# Shaping a minibinder against an Omp19 domain protein

The target was an alkaline proteinase inhibitor/outer membrane lipoprotein Omp19 domain-containing protein from Alphaproteobacteria. Its binding site lay across several strands and their neighboring loops.

Target sequence, possibly one domain of the protein: MTDARAKLAAMLAGALVLTACTPPSAASELQGQALPVDQVAGYWALSEAGGDARCQLSLANLIIDGVRPVLAERCTIPAIAAAKSWRATTSGFELLGGDGAVVMTFRRTGVDAFEEASGRYRLSRAPIS

Starting minibinder, 91 residues: DNKFAVVVLPEPPDKGKPLKVTFEFDGNEYELYLDKNFEVLKLFENGKEIKDYKDYLSIYKQGDKDIAEIAIVFPDGKLNLIRIQYKKKQQ

This is the structural model for those sequences.
């Protein structure tokens, strides 16, 4: 029962919290499974590659009125003004406008790292203290 | 406009008194009181208790950190997000 090797932890965790990680093994659907929101939510520093533009972003884990809010402070990236919510995708997440249109697309590049799809912006965890 | 704040608790929230979080919004000062489970007990606006708001709570882990997110949504739809990093009292 304590044999973590049999599951490599991932399957055991999945079986333990089926509601939290409900990945049916339908092969055609595995590529569409979004990242866990707990891995994407939180406080991020967004910075321009090769430039000085930046934002402090908070990707909320909460759902309010059907969406997870995005809040920005100290932001000099004009496109971020349109971002109101976010959602996880299979390879990262998207920032969405008030009409639900995609404002920016990010892909995961590391455990705590994302890059905007065209390479203009990078996201890293911001220090909390 | 929307606002967020980040708070780091120095000790686990197993003390017997409410947690107090202060923030400013739209020219007003707010005092938010939370119980040991981060549920909203009461909210004061400029020293006067108010009840005309909605509150939301999400508790999750991020790496080895425990996070409580509280949102206060006012009648005009504006949002104040408080993200609290805390440590669980183990054992």
């Amino acid at each position: 029962m304590t044999d973590a090797r049999a599951k490599l932890a991932a399957m055991l965790a999945g079986a333990l919290v089926l509601t939290a990680c409900t990945p049916p093994s339908a092969a055609s659907e595995l590529q569409g499974q979004a990242l866990p929101v707990d891995q994407v939510a939180g406080y991020w520093a967004l910075s321009e590659a090769g430039g000085d533009a930046r934002c402090q972003l908070s990707l909320a884990n909460l759902i309010i009125d059907g969406v997870r809010p995005v809040l920005a402070e100290r932001c000099t990236i004009p496109a971020i003004a349109a971002a109101k919510s976010w959602r996880a995708t299979t390879s990262g997440f998207e920032l969405l406008g008030g009409d639900g249109a995609v404002v920016m697309t990010f892909r995961r590049t590391g455990v705590d790292a994302f890059e905007e799809a065209s390479g203009r912006y990078r996201l890293s965890r911001a220090p909390i203290s | 406009d929307n606002k967020f704040a980040v708070v780091v608790l120095p000790e686990p929230p197993d003390k017997g008194k409410p947690l107090k979080v202060t923030f400013e919004f739209d020219g007003n000062e707010y005092e938010l009181y939370l119980d040991k489970n981060f549920e909203v007990l009461k909210l004061f606006e400029n020293g006067k208790e108010i009840k005309d708001y909605k509150d939301y709570l999400s508790i999750y882990k991020q790496g080895d950190k425990d996070i409580a997110e509280i949102a206060i949504v006012f009648p005009d739809g504006k949002l104040n997000l408080i993200r609290i990093q805390y440590k669980k009292k183990q054992q």

Initially, binder strand 1 met target Y43, L71, E73 and I128, while binder strands 5 to 7 covered much of the target stretch from S58 to L71. All structures and binding outcomes described here were computational predictions, and none came from an assay. Each mutant was built on the best sequence so far, called the working design, and compared with it. Mutations always refer to the binder and were carried forward only where stated.

## 1. V6->A and L19->I

The mutant carrying V6->A and L19->I was predicted to be a stronger binder than the starting design. On strand 1, valine had touched target I128. Alanine kept that contact and added packing and a backbone hydrogen bond to target Y43, perhaps because a smaller side chain let the strand approach. Binder position 19 made no lasting contact either way, although its contribution was not isolated. Both mutations were kept.

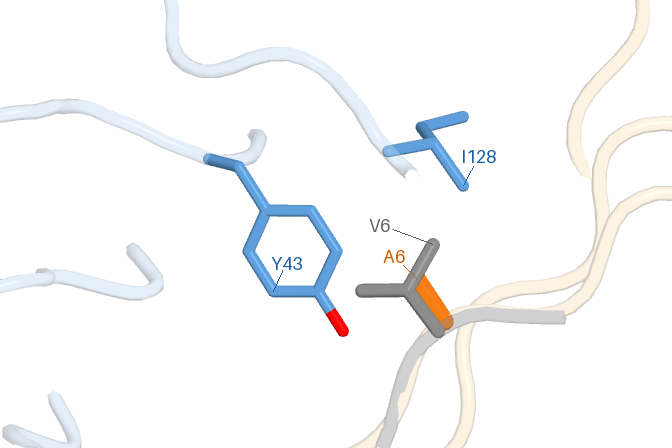
V6->A beside target Y43 and I128, with the old side chain gray, the new one orange and target residues blue. Here and below, any dashes link polar atoms that lie close in one sampled model; a bond that most other predictions lack is treated as absent in the text.

## 2. V73->R and R83->A

The model indicated that V73->R with R83->A greatly weakened the interface. The valine, on strand 6, had rested against target I64. The original arginine, on strand 7, had touched target G42 and hydrogen-bonded to target S58 and the L59 backbone. No reliable bound arrangement emerged, and the two effects could not be separated.

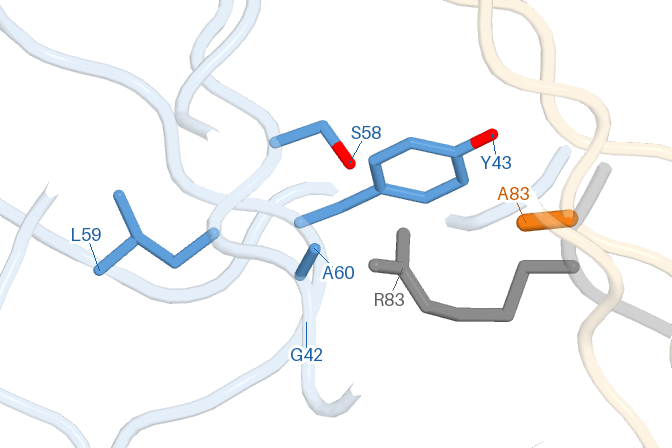
R83->A overlaid on the earlier pose, near target G42, S58 and L59.

## 3. R83->A

With R83->A alone present, the binder's hold was expected to loosen sharply. Again the binder could not be placed reliably. Cutting this side chain to a methyl group was therefore damaging by itself, plausibly because it left empty space beside target G42 and S58.

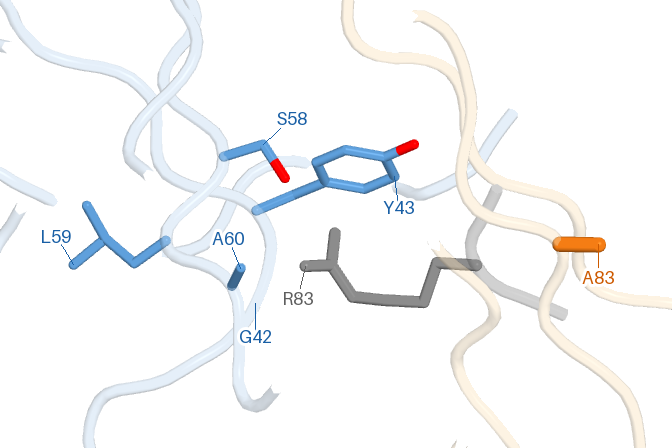
R83->A superimposed on the earlier pose, beside target Y43, S58 and L59.

## 4. V8->S and R83->L

With V8->S and R83->L, the binder was predicted to bind more avidly. On strand 1, serine replaced packing against target I128 with a hydrogen bond to its backbone. Leucine gave up arginine's hydrogen bonds and lay against target Y43, suggesting that nonpolar bulk could serve in their place. Neither mutation could be credited alone, and both entered the working design.

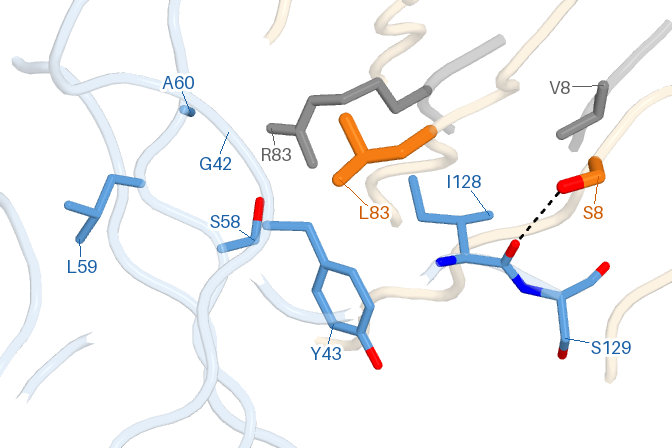
R83->L and V8->S with target G42, Y43 and I128.

## 5. F4->L and E69->H

The F4->L, E69->H mutant was computed to be a far weaker binder. On strand 1, leucine lost phenylalanine's contacts with target Q56, L57 and A72 and its backbone hydrogen bond to E73. On strand 6, histidine preserved glutamate's hydrogen bond to the target backbone at N61 but not at L62. Either loss could have mattered.

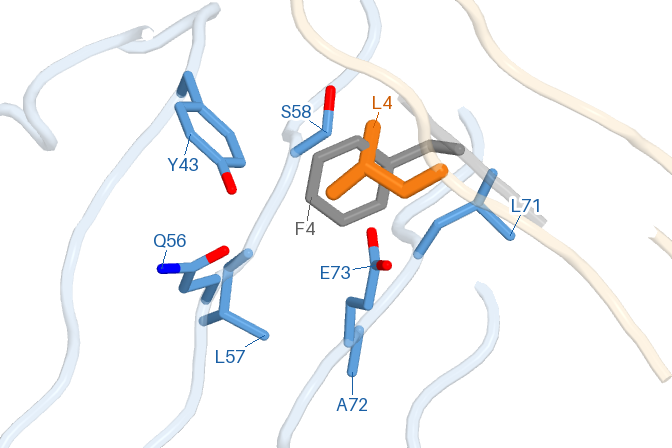
F4->L among target Y43, Q56, L71 and E73.

## 6. S58->K

According to the model, S58->K severely weakened the interface. This strand 5 serine had sat against target L62, whereas the lysine mutant gave no trustworthy complex. A long, charged side chain may have been hard to accommodate beside that loop.

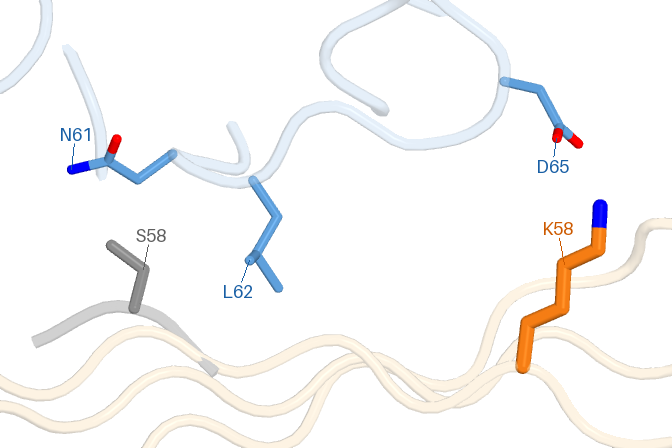
S58->K overlaid on the earlier pose, near target N61, L62 and D65.

## 7. S58->W and A71->M

Once S58->W and A71->M were present, the predicted hold loosened greatly. Tryptophan reached beyond target L62 to D38, A41 and N61, while binder Y60 and E69 both lost packing against target N61. The large ring may thus have displaced its neighbors. Methionine on strand 6, like the alanine before it, only grazed the target.

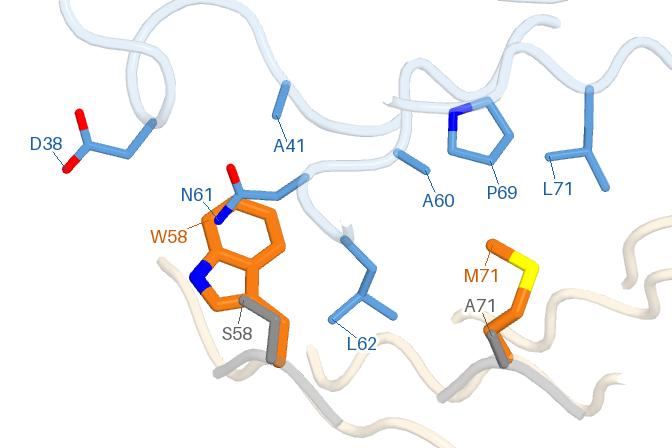
S58->W and A71->M with target D38, A41, N61 and L62.

## 8. K61->L

With K61->L, the binder was expected to bind much less avidly. The strand 5 lysine had only brushed target D38, yet the leucine mutant had no dependable binding position. So slight a contact did not explain so large an effect.

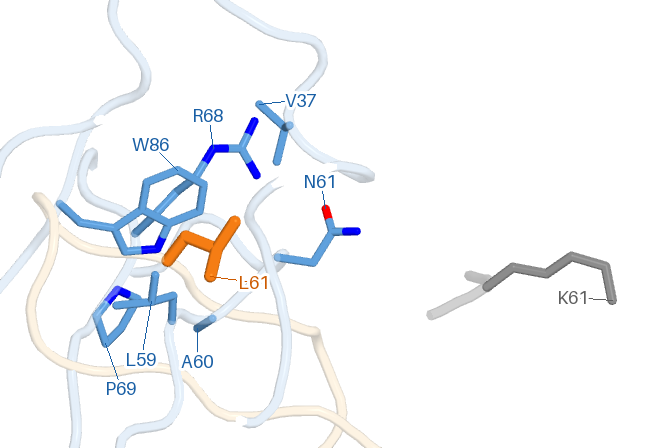
K61->L placed on the earlier pose, with target V37, A60 and N61.

## 9. N2->Q and S58->D

As a variant of the working design, the N2->Q, S58->D mutant was a weaker predicted binder. Glutamine preserved the binder loop's contact with target L71. Aspartate still touched target L62 and added a hydrogen bond to N61. The contacts offered no clear explanation, although partly burying a charge may have cost more than the bond returned.

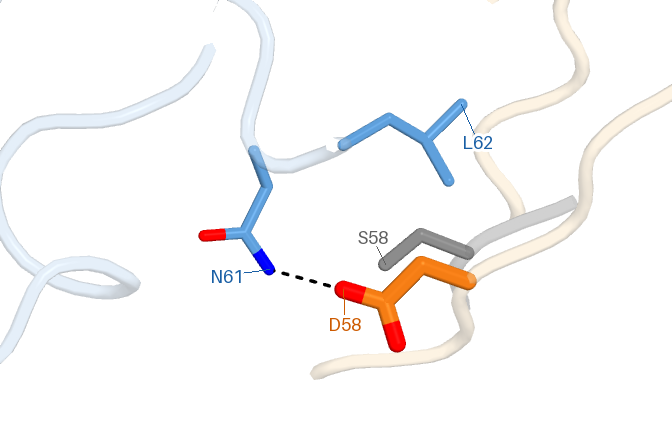
S58->D beside target N61 and L62.

## 10. F4->Y and S8->V

The model showed F4->Y with S8->V greatly weakening the interface. Tyrosine retained the ring's packing and hydrogen-bonded to the target Q56 backbone, but the backbone bond to target E73 disappeared. Valine exchanged serine's hydrogen bond to target I128 for packing. Both changes may have left strand 1 less well anchored.

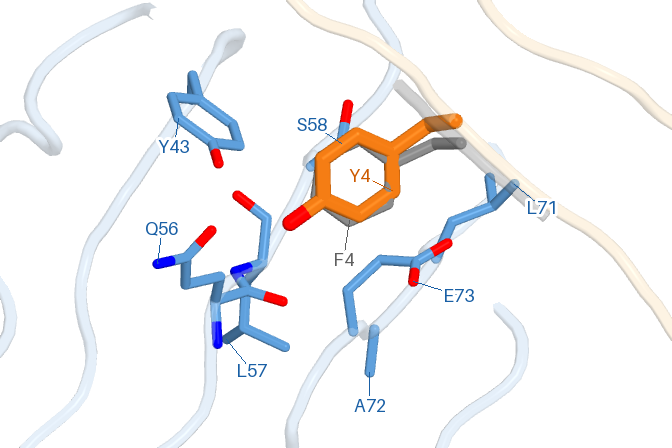
F4->Y among target Y43, Q56 and E73.

## 11. F4->Y and L79->I

Given F4->Y and L79->I, the binder's hold was predicted to loosen. Tyrosine again bonded to target Q56 while the backbone bond to E73 was lost, suggesting that its hydroxyl shifted the residue. On strand 7, isoleucine kept leucine's contacts with target I64 and P69 but no longer reached L71.

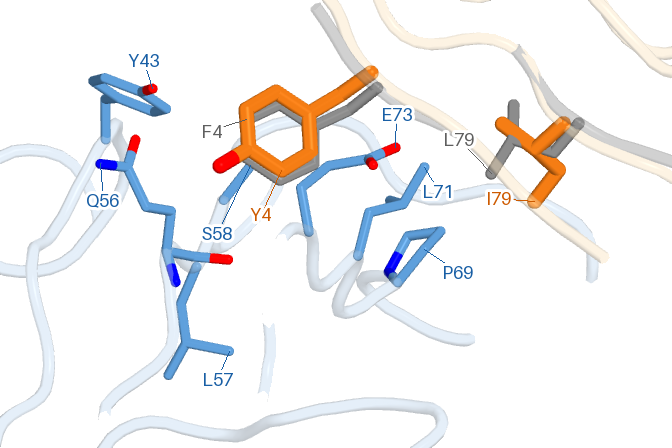
F4->Y and L79->I with target Q56, P69, L71 and E73.

## 12. F74->Y

With F74->Y, the modelled binder bound more avidly. Neither ring at this strand 6 position made sustained contact with the target. Elsewhere, binder L81 gained packing against target A60, and binder L83 against target G42. The added hydroxyl presumably acted indirectly, by a route the contacts did not reveal. The mutation joined the working design.

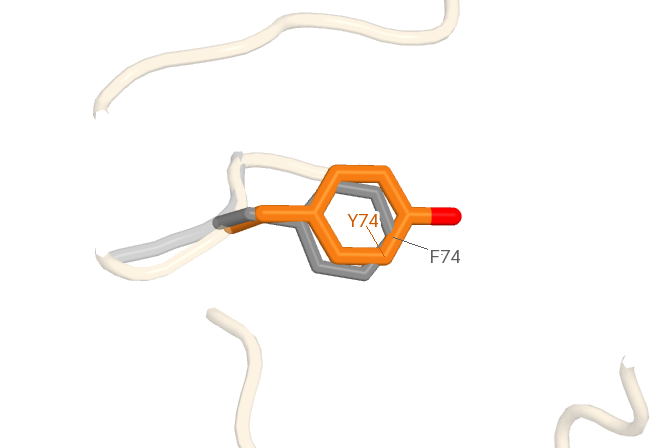
F74->Y, with no target residue close enough to be drawn.

## 13. E69->L

The E69->L mutant was predicted to be a much weaker binder. Leucine still lay against target A60, N61 and L62, but its side chain could not accept hydrogen bonds from that loop's backbone. Binder F4 also lost some packing. The carboxylate therefore seemed to position the binder in a way that nonpolar contact could not.

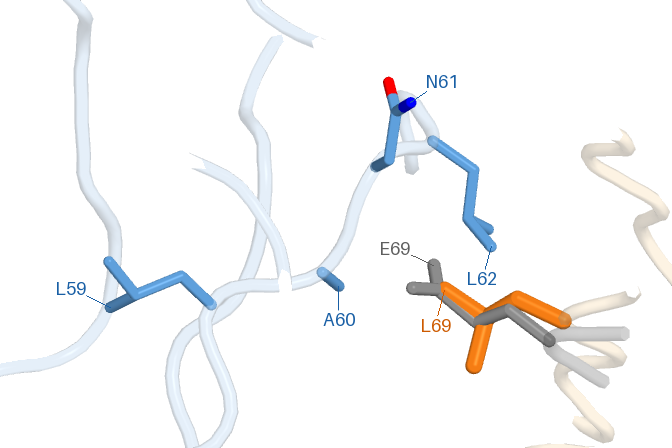
E69->L against target A60, N61 and L62.

## 14. N2->D and Y60->L

In the model, N2->D with Y60->L weakened the interface severely. Asparagine had touched target L71, and the strand 5 tyrosine had spanned target A41, G42 and N61. No credible complex was obtained. Loss of the broad aromatic ring was a plausible cause, although the new charge could have contributed.

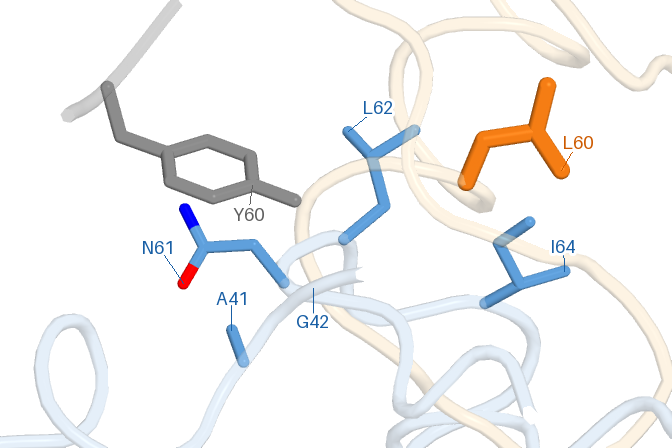
Y60->L overlaid on the earlier pose, near target A41, G42 and N61.

## 15. F4->W and V7->L

When F4->W and V7->L were present, the computed hold loosened sharply. Tryptophan hydrogen-bonded to the target L71 backbone but lost contact with L57 and A72, along with the backbone bond to E73. Its double ring may have been too large for this patch. Binder position 7, on strand 1, only skimmed target I128 before and after.

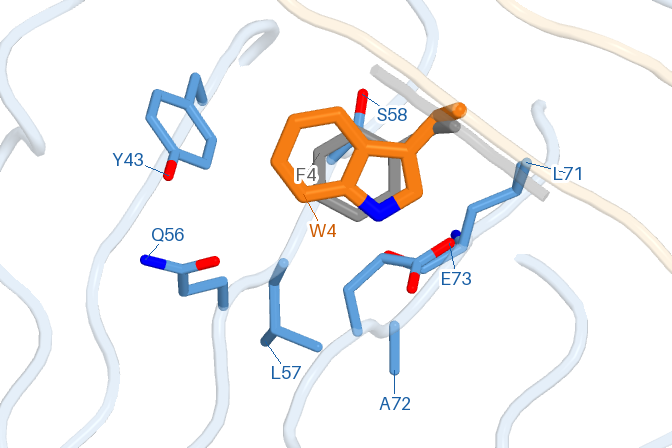
F4->W among target L57, L71, A72 and E73.

## 16. K3->V and A71->V

With K3->V and A71->V, the binder was predicted to bind far less avidly. Binder position 3, on strand 1, remained marginal to the interface, while binder V71 now pressed against target L62 and I64. Binder F4 lost its backbone bond to target E73, and binder L83 lost contact with target G42. The extra bulk at position 71 may have propped the surfaces apart.

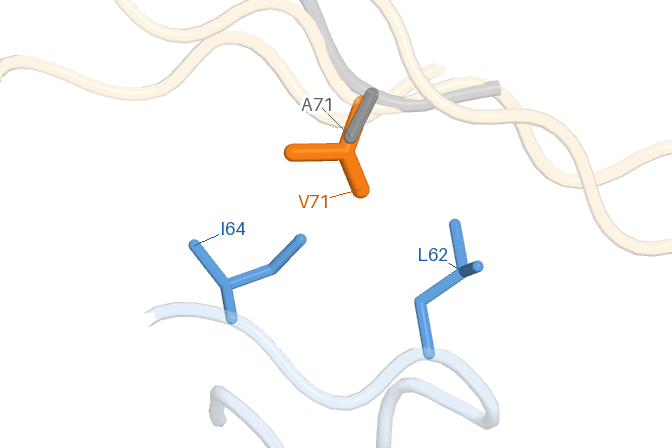
A71->V beside target L62 and I64.

## 17. E39->K and L83->R

The E39->K, L83->R mutant was modelled as a weaker binder than the working design. Binder loop position 39 had no persistent contact in either form. Arginine recovered its hydrogen bonds to target S58 and L59, but binder F4 and S8 lost theirs to target E73 and I128. A local gain apparently came at strand 1's expense, though the charge reversal could also have mattered.

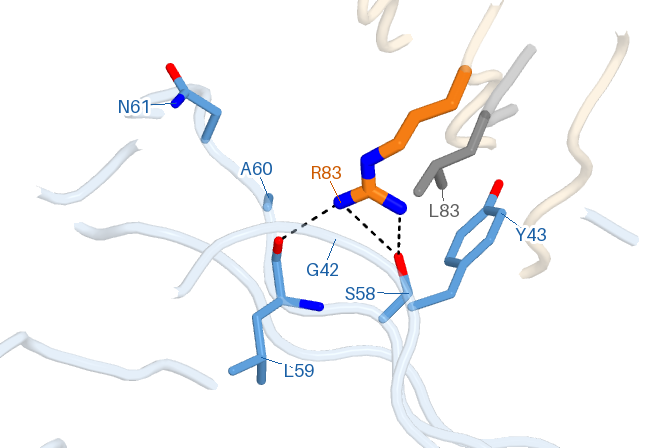
L83->R with target G42, Y43, S58 and L59.

## 18. Y60->I and I70->A

The model indicated that Y60->I with I70->A greatly weakened the interface, and it could not settle on a bound arrangement. The ring that had covered target A41, G42 and N61 was again missing. Binder I70, on strand 6, had scarcely met target L62, but shortening it might have disturbed the binder's own packing.

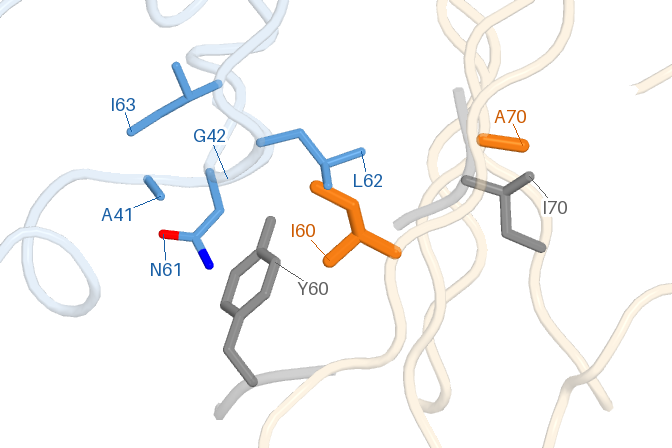
Y60->I and I70->A superimposed on the earlier pose, near target A41, G42, N61 and L62.

## 19. V7->L

With V7->L alone present, the binder's hold was expected to stay about the same. Leucine, like valine, only brushed target I128, and it was not kept. This result pointed to F4->W as the likely source of the loss in mutant 15.

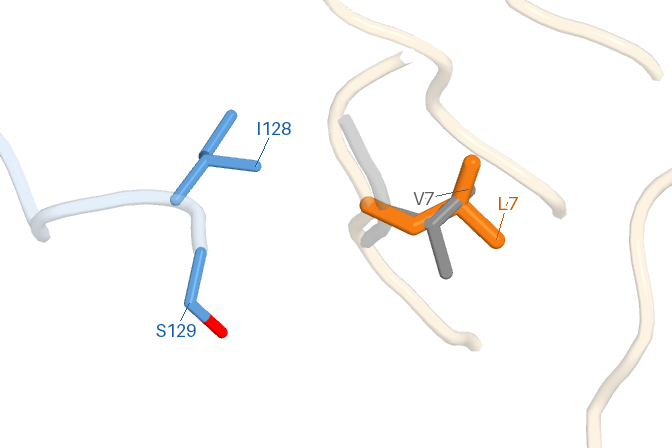
V7->L beside target I128 and S129.

## What the target wanted from a binder

The best design was mutant 12, which carried V6->A, V8->S, L19->I, F74->Y and R83->L. Its interface was modelled with confidence, and its predicted binding far exceeded that of the start.

Final sequence: DNKFAAVSLPEPPDKGKPIKVTFEFDGNEYELYLDKNFEVLKLFENGKEIKDYKDYLSIYKQGDKDIAEIAIVYPDGKLNLILIQYKKKQQ

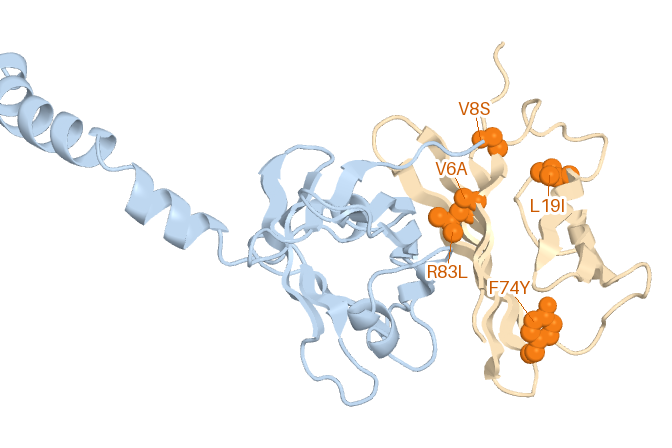
The final complex, with the target pale blue, the binder pale orange and side chains that differ from the start as orange spheres.

On binder strand 1, the predictions favored phenylalanine at position 4, seated among target Y43, Q56 to S58 and L71 to E73, with its backbone bond to E73 intact. Every mutant with leucine, tyrosine or tryptophan there fared worse. Small residues were favored further along, with alanine at position 6 against target Y43 and I128 and serine at position 8 bonded to the I128 backbone, though neither was tested alone.

Around target N61 and L62, the predictions favored a small, neutral serine at binder position 58, an aromatic tyrosine at 60, a hydrogen-bonding glutamate at 69 and a compact alanine at 71. The evidence for positions 60 and 71 came only from paired mutations. Binder V73, L79, L81 and L83 supplied a nonpolar surface over target G42, Y43, A60, I64, P69 and L71. Binder K61 and Y74 were also preferred, despite little or no direct contact.

The predictions argued against bulk or charge at binder position 58, enlarging 71, removing the ring at 60 or the carboxylate at 69, and truncating 83 to alanine. A new contact was not in itself an advantage, since several mutants gained one, lost others and had weaker predicted binding.